# Antibody swaps at the surface of a DUF4873 protein

A tryptophan on a loop is the most distinctive residue of the site examined here, on the DUF4873 domain-containing protein from Nocardiaceae. The binder is an antibody Fv. All structures and binding effects described are computed predictions, and none is an experimental finding.

Target sequence: MTDFTDEHDEPTGYRGPAHVTVGQHPAVIVDVELSGNFEPISGRFVWRGRVRELTHALGGGVDVSAGTELAVATPDGSGVARVSGTDLWGSHMVDGVTRPPFPMRDDLENTDGLL

Starting design: VH: QVQLQESGPGLVAPSQSLSITCTVSGFSSIFEYVNWVRQPPGKGLEWLGMIRTDGKTVYNSALKSRLSISKDNSKSQVFLKMNSLHTDDTARYYCARSETDGFEYWGQGTTVTVSS VL: DIVLTQSPASLSASVGETVTITCRASGNINGYSAWYQQKQGKSPQLLVYYLGNLFDGVPSRFSGSGSGTQYSLKINSLQPDDFGSYYCQHYYSTATFGGGTKLEIK

Backbone model:
Amino acid sequence: MTDFTDEHDEPTGYRGPAHVTVGQHPAVIVDVELSGNFEPISGRFVWRGRVRELTHALGGGVDVSAGTELAVATPDGSGVARVSGTDLWGSHMVDGVTRPPFPMRDDLENTDGLL
Amino acid sequence: QVQLQESGPGLVAPSQSLSITCTVSGFSSIFEYVNWVRQPPGKGLEWLGMIRTDGKTVYNSALKSRLSISKDNSKSQVFLKMNSLHTDDTARYYCARSETDGFEYWGQGTTVTVSS
Amino acid sequence: DIVLTQSPASLSASVGETVTITCRASGNINGYSAWYQQKQGKSPQLLVYYLGNLFDGVPSRFSGSGSGTQYSLKINSLQPDDFGSYYCQHYYSTATFGGGTKLEIK
Repeated sequence: MTDFTDEHDEPTGYRGPAHVTVGQHPAVIVDVELSGNFEPISGRFVWRGRVRELTHALGGGVDVSAGTELAVATPDGSGVARVSGTDLWGSHMVDGVTRPPFPMRDDLENTDGLL
Repeated sequence: QVQLQESGPGLVAPSQSLSITCTVSGFSSIFEYVNWVRQPPGKGLEWLGMIRTDGKTVYNSALKSRLSISKDNSKSQVFLKMNSLHTDDTARYYCARSETDGFEYWGQGTTVTVSS
Repeated sequence: DIVLTQSPASLSASVGETVTITCRASGNINGYSAWYQQKQGKSPQLLVYYLGNLFDGVPSRFSGSGSGTQYSLKINSLQPDDFGSYYCQHYYSTATFGGGTKLEIK
């Protein structure tokens, strides 16, 4: 698993295993790649990412289509995201709904209440 | 170390079919996505399609009717077949592997010339 | 299908200069973009993926940026080894490459 680079202005996010829950189904452990940034138009911190191999982890019969909400728990916290579609690899792309399941940088704390 | 090597016919006549084999070694077992990309002489890159770990395929919509991608996991090989060849299909054909994002590992490519 | 329009098609620059190559998508690709470098006679090499992340071993003078439909690759302080062709790509639901930018030494 490739970590975020240790460069100037490192992105806020999380890459690694997470417990993902869809509706009433038991949580599954899958890899996620989550990041956030300030969105100038809304003036808010927004987060998004992708959830790898979720259909495989859930098995058949679980609907994970656009609009489905996922509860995502990482070692750093929990949050809810909504599926926006699938990428080329079949991973579920997601947009954050609640506060992110990862800590925001100290430089962003002035906008913390709005995210 | 991940390595990919393409093996193809070199010269093929128009209207015939093209078959290229990509041999892949050094796999990470879970996230194996193999893509085909071609590049006509002096021109840009054109993505042809991908085969996912579970065997499902995605194709370039403009070429979909002529393409078939398959694999043989026991031999660590991925196959590209293209039917009804035209001289415009002359190109260097690459296989490329993706594990997380982008196409991280590329073969050296094999040149296919479609000519009488 | 999402189409990528890459500009400029060719660019001449000197060692030490800073250049920017742009890529416009016909629809929102949500940061699912990549940039490749290809030297003459060689296979393409991944430089940047998703939200401007540098691939392993890529020097920090390369940077990717963008959102929505507009994406850029910036190369600071050009080195002799940087001359070649550059391609943007999206991988939102299928994959499409931009038309390429040939970066030549002035």

Numbering runs sequentially along each chain rather than by an antibody scheme. Binder residues are marked VH or VL, and all others belong to the target. Each trial is compared with the current lead, the best design so far. At first this is the starting design, which has no reliable placement on the target and therefore no assignable contacts.

## The first and second VH loops

Trial 1 makes two swaps in CDR-H1, VH F31L and VH Y33G, each removing an aromatic ring. Predicted binding is about the same, and neither is kept. The Fv still has no settled position, so the result says little about what these rings could do in a formed interface.

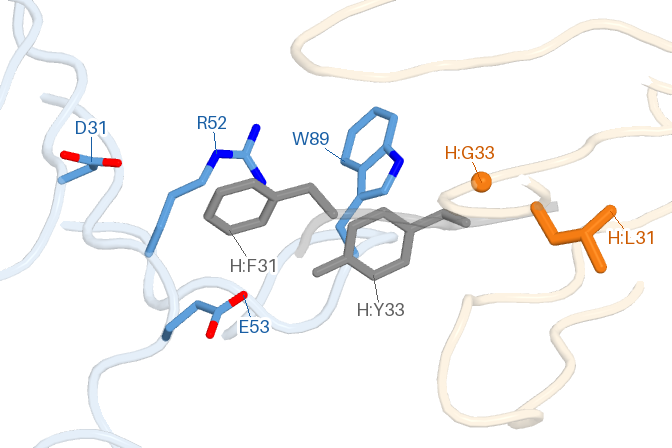
VH F31L and VH Y33G, with old side chains in gray, new ones in orange, and target D31, R52, E53 and W89 in blue. Each close-up shows one of several predicted models, with close polar atoms joined by dashes; a bond that most other predictions lack is treated as absent in the text.

Trial 2 pairs VH R52I, which removes a positive charge from CDR-H2, with VL L54V, which shortens a CDR-L2 side chain. The modelled interaction gets weaker, and the pair is dropped. No dependable contacts explain the loss.

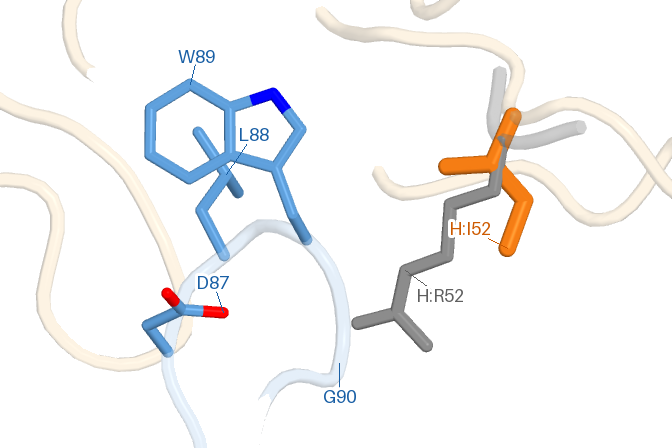
VH R52I with target D87, L88, W89 and G90.

## The VL loops and adjoining framework

Trial 3 combines VL L51E and VL D56E in CDR-L2 with VL Y91K in CDR-L3. The result is a predicted loss, and the current lead stands. Two uncharged side chains become charged and may be costly to bury, but there is no trustworthy pose to support that reading.

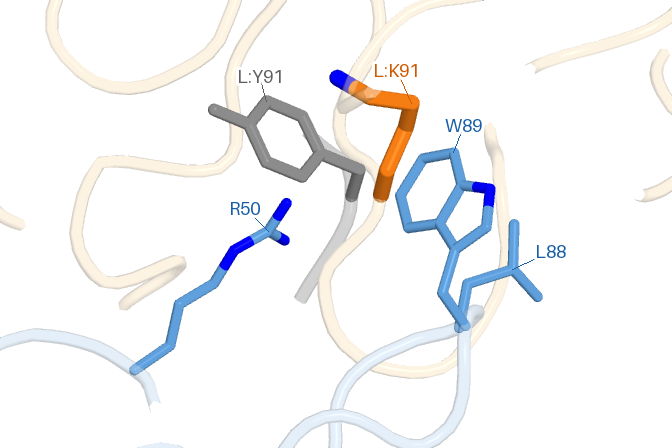
VL Y91K with target R50, L88 and W89.

In trial 4, VL Y49F removes a hydroxyl from the framework just before CDR-L2. Predicted binding is essentially unchanged, and the placement remains uncertain. The tyrosine stays.

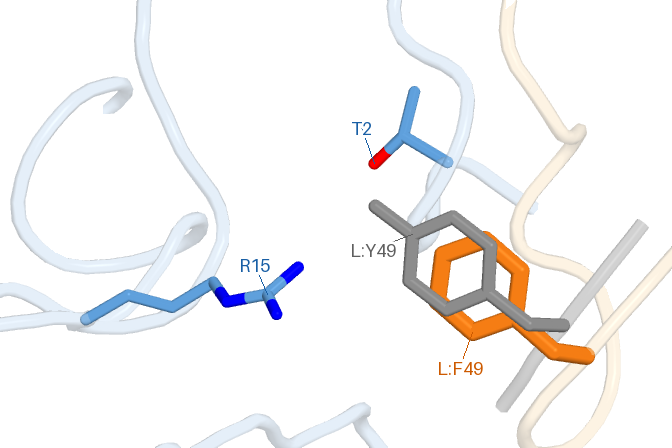
VL Y49F with target T2 and R15.

Trial 5 replaces the same ring with a branched aliphatic group through VL Y49L. The modelled interaction again holds level, and the swap is not adopted. Neither hydroxyl nor ring appears to matter much while the Fv lacks a defined pose.

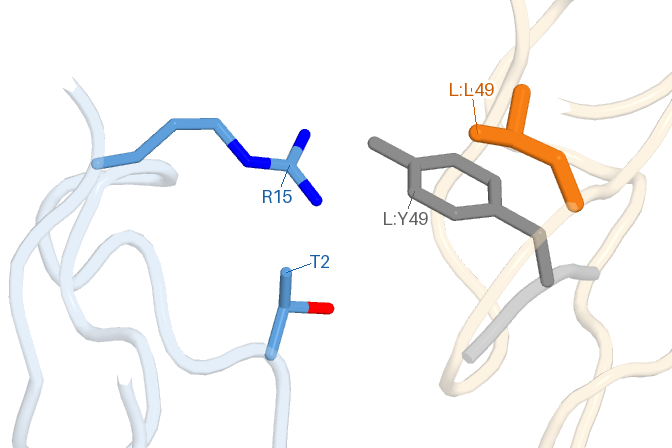
VL Y49L with target T2 and R15.

Trial 6 joins VL Y32F in CDR-L1 to VL A95P in CDR-L3. This variant is predicted to bind more weakly and is set aside. The missing hydroxyl or proline's constraint on the backbone could be responsible, and no reliable contacts distinguish the two.

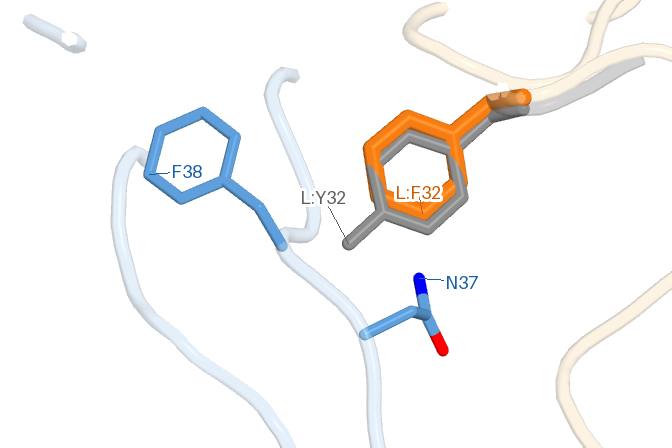
VL Y32F with target N37 and F38, the old binder laid onto the new pose.

## CDR-H3 and CDR-L2

Trial 7 puts an acidic side chain in place of a CDR-H3 glycine with VH G102D. Predicted binding is weaker, so the glycine remains. The pose is still unresolved, but the loop may need glycine's small size or backbone freedom.

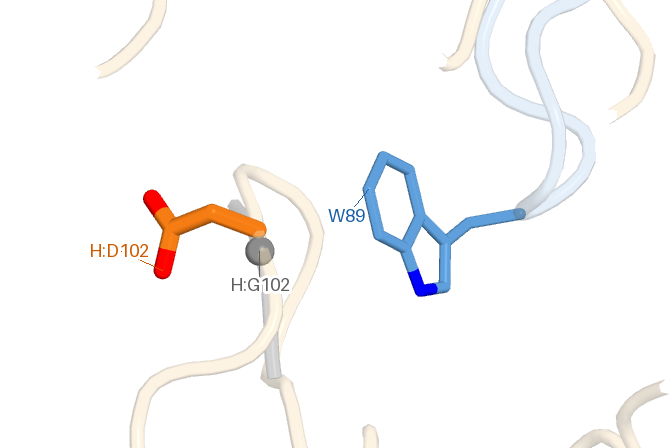
VH G102D with target W89.

Trial 8 makes VH S98T in CDR-H3 and VL N53R in CDR-L2, at positions with no assignable contacts so far. The pair brings a predicted gain, and the variant becomes the current lead.

The Fv now takes a defined pose. VH T98, one methyl group larger than serine, rests against target W89. VL R53 forms a salt bridge with target E33 and lies along R15, although this puts it near the positive charges of both R15 and R50. Added packing and charge pairing plausibly anchor the Fv, but neither swap can be credited alone.

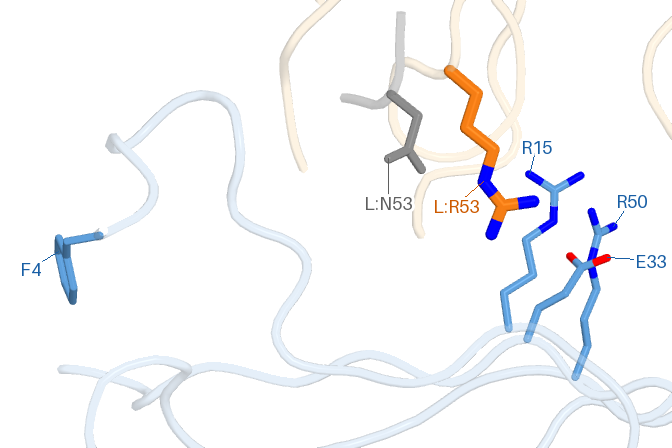
VL N53R with target F4, R15, E33 and R50.

## CDR-L1, CDR-L3 and their surroundings

Trial 9 makes VL Y32H, VL S93G and VL T94I. In the current lead, VL Y32 lies against target R50, D87 and M93 and hydrogen-bonds to D87, while the two CDR-L3 residues only graze L88. The modelled interaction gets much stronger, and all three swaps are carried forward.

VL H32 hydrogen-bonds to both R50 and D87 and keeps the packing against D87 and M93. VL G93 makes a main-chain hydrogen bond with the backbone of target T86, whereas VL I94 still only grazes L88. Elsewhere, VL Y91 gains a backbone-to-backbone bond with L88, and both it and VH F103 pack against that leucine. VH M50 loses contact with W89, and VH D101 loses its salt bridge with target R52 along with its proximity to the like-charged E33. A closer fit along target T86 to L88 may contribute, though this trial does not separate the swaps.

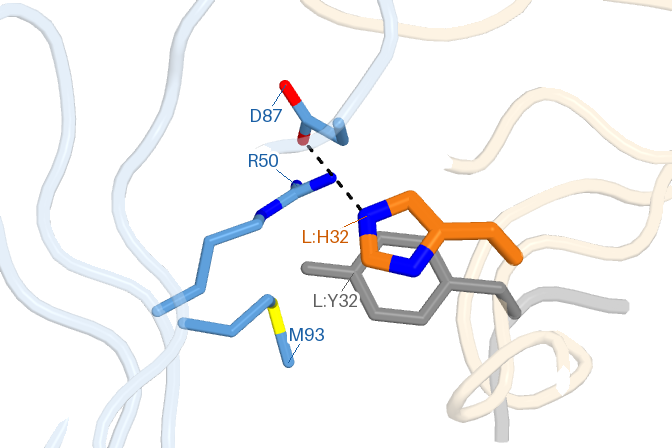
VL Y32H with target R50, D87 and M93.

Trial 10 tests VL Y50F, VL Y92S and VL A95V. Beforehand, VL Y50 leans on target R50, VL Y92 covers T86, D87 and M93, and VL A95 brushes L88. A large predicted loss follows, and the swaps are discarded. The Fv can no longer be placed reliably. Removing the broad ring of VL Y92 is a plausible cause, but the other two swaps may share in it.

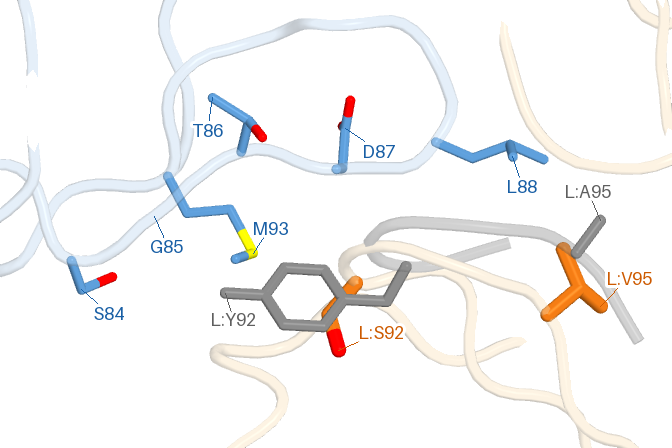
VL Y92S and VL A95V with target S84 through L88 and M93.

Trial 11 alters the first loop of each chain with VH N35H and VL N30G. VH N35 lightly contacts target L88 and W89, and VL N30 hydrogen-bonds to R48. Predicted binding is far weaker, and both asparagines stay. The variant has no dependable pose. Histidine may crowd the target loop, glycine may cost a useful hydrogen bond, or both.

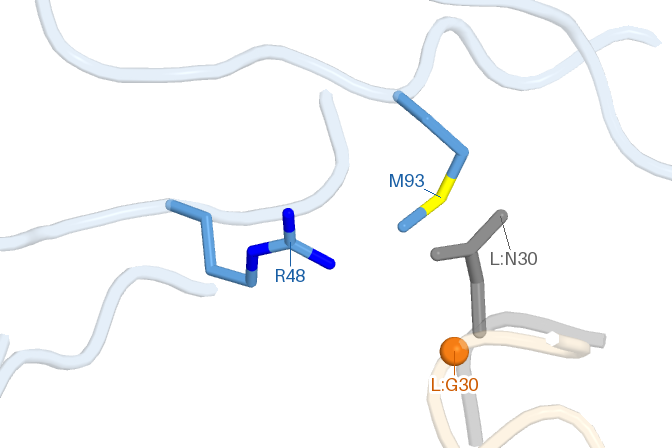
VL N30G with target R48 and M93, the variant laid onto the earlier design's pose.

In trial 12, VL G93S restores the original serine where glycine bonds to the backbone of target T86. The variant is predicted to bind about as tightly, and the current lead keeps its glycine.

VL S93 merely brushes L88. The T86 bond disappears, as do the L88 contacts of VL Y91 and VH F103. Meanwhile VH M50 returns to W89, and VH D101 regains its salt bridge with target R52 and its proximity to E33. The two contact patterns seem to be of similar value, which suggests that the predicted gain in trial 9 comes mainly from VL Y32H, VL T94I or both.

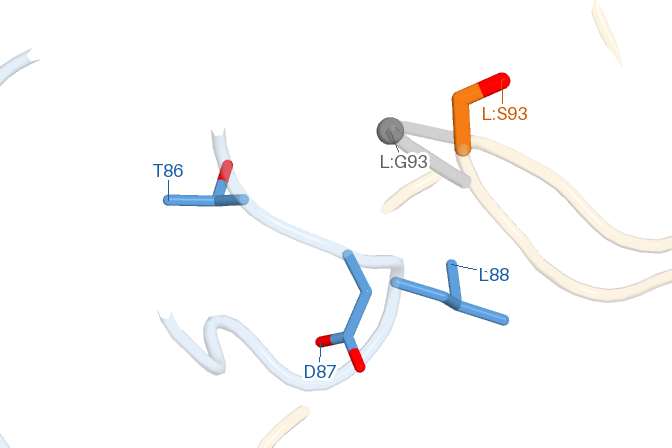
VL G93S with target T86, D87 and L88.

## Loops facing the target's charged patch and W89

Trial 13 combines VH T100W, VL L51K and VL R53M. VH T100 has a backbone hydrogen bond with target R52, VL L51 has no consistent partner, and VL R53 pairs with E33 near R15 and R50. The modelled interaction gets much weaker, and none of the swaps is retained. The pose becomes uncertain. Any relief from like-charge repulsion appears to be outweighed by the lost salt bridge, the bulky tryptophan, the new lysine or some combination.

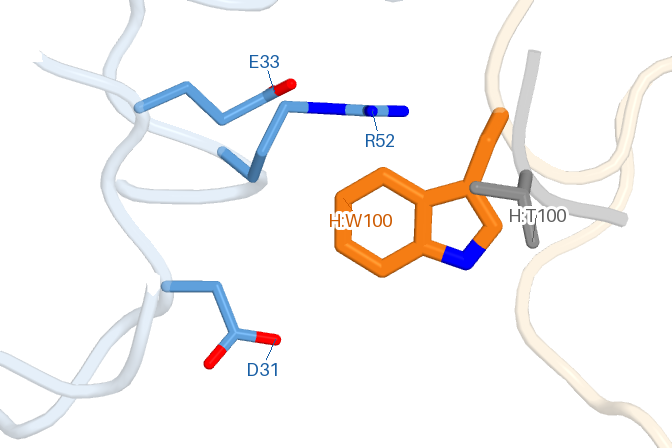
VH T100W with target D31, E33 and R52, the variant laid onto the earlier design's pose.

Trial 14 makes VH F31S in CDR-H1, where phenylalanine rests on target E53 and H56. Predicted binding hardly moves, and the current lead is unchanged. Serine finds no steady contact, so the ring's packing seems dispensable. This agrees with the neutral result of trial 1, which has leucine here.

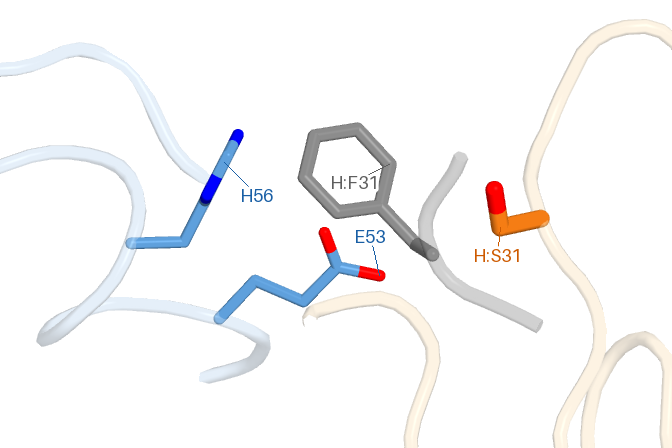
VH F31S with target E53 and H56.

Trial 15 makes VL H32L in CDR-L1. The histidine hydrogen-bonds to target R50 and D87 and sits against D87 and M93. The variant is predicted to bind more tightly and becomes the current lead.

Leucine gives up both hydrogen bonds but preserves the packing. VL Y50 now reaches M93, and VL Y92 trades its D87 contact for a hydrogen bond to the backbone of S84. VH D101 loses a hydrogen bond to W89 and comes near the like-charged E33. A nonpolar side chain probably suits the neighboring methionine, and histidine's bonds may do little more than repay the cost of shedding water.

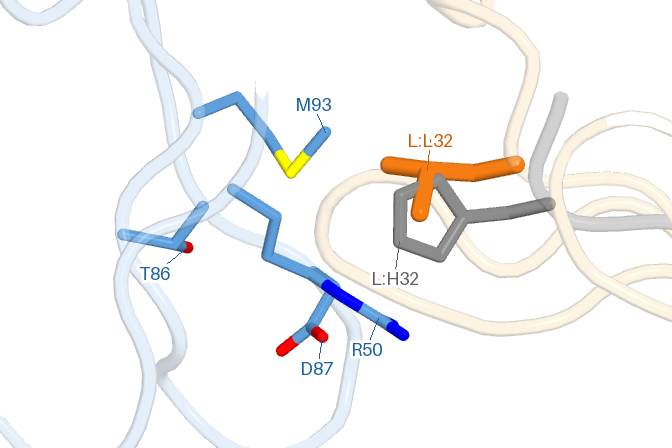
VL H32L with target R50, T86, D87 and M93.

Trial 16 makes VH G102I in CDR-H3, where glycine is in marginal contact with target W89. The predicted loss is large, and the glycine is kept. No reliable pose remains. Since aspartate also weakens predicted binding here, limited room or backbone geometry is a likelier explanation than polarity.

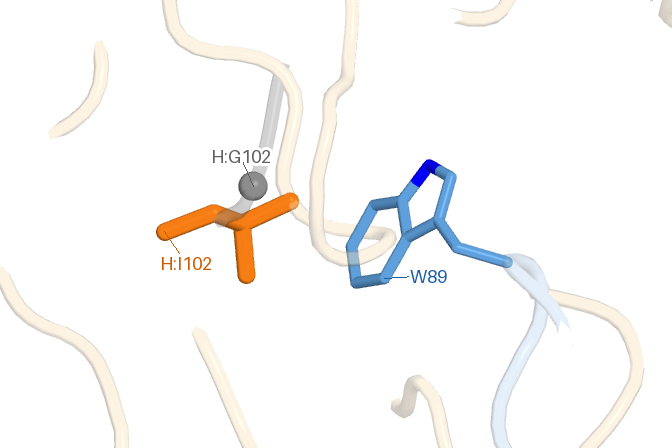
VH G102I with target W89, the variant laid onto the earlier design's pose.

## The whole interface

The best design is the one from trial 15, which carries VH S98T, VL Y32L, VL N53R, VL S93G and VL T94I. Its predicted binding is far stronger than that of the starting design, and its interface is modelled with confidence.

Final design: VH: QVQLQESGPGLVAPSQSLSITCTVSGFSSIFEYVNWVRQPPGKGLEWLGMIRTDGKTVYNSALKSRLSISKDNSKSQVFLKMNSLHTDDTARYYCARTETDGFEYWGQGTTVTVSS VL: DIVLTQSPASLSASVGETVTITCRASGNINGLSAWYQQKQGKSPQLLVYYLGRLFDGVPSRFSGSGSGTQYSLKINSLQPDDFGSYYCQHYYGIATFGGGTKLEIK

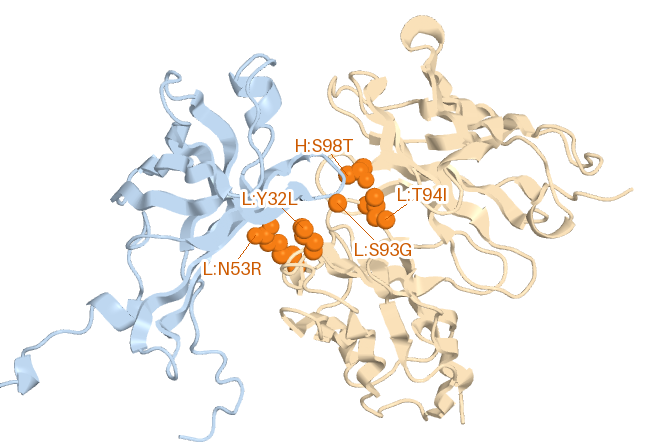
The final complex, with the target in pale blue, the binder in pale orange, and side chains that differ from the start as orange spheres.

The predictions favor a binder that surrounds target L88 and W89 with aromatic and other nonpolar groups. VH W47, VH M50 and VH F103 meet the leucine, while VH Y33, VH T98, VH F103 and VL Y91 meet the tryptophan. Beside target M93, they favor leucine over histidine at VL 32, accompanied by the tyrosines VL Y50 and VL Y92. CDR-L3 adds hydrogen bonds to the target backbone at S84, T86 and L88, though the last two appear replaceable by other contacts.

At the charged patch, the favored design pairs VL R53 with target E33 and VH D101 with R50, and VH T100 keeps its backbone bond with target R52. None of these is tested alone. VH 31 and VL 93 both tolerate serine.

The clearest thing to avoid, by these predictions, is replacing the glycine at VH 102 with a larger residue. Combined swaps also argue, less directly, against shrinking VL Y92, disturbing VH N35 or VL N30, enlarging VH T100 or removing the charge of VL R53.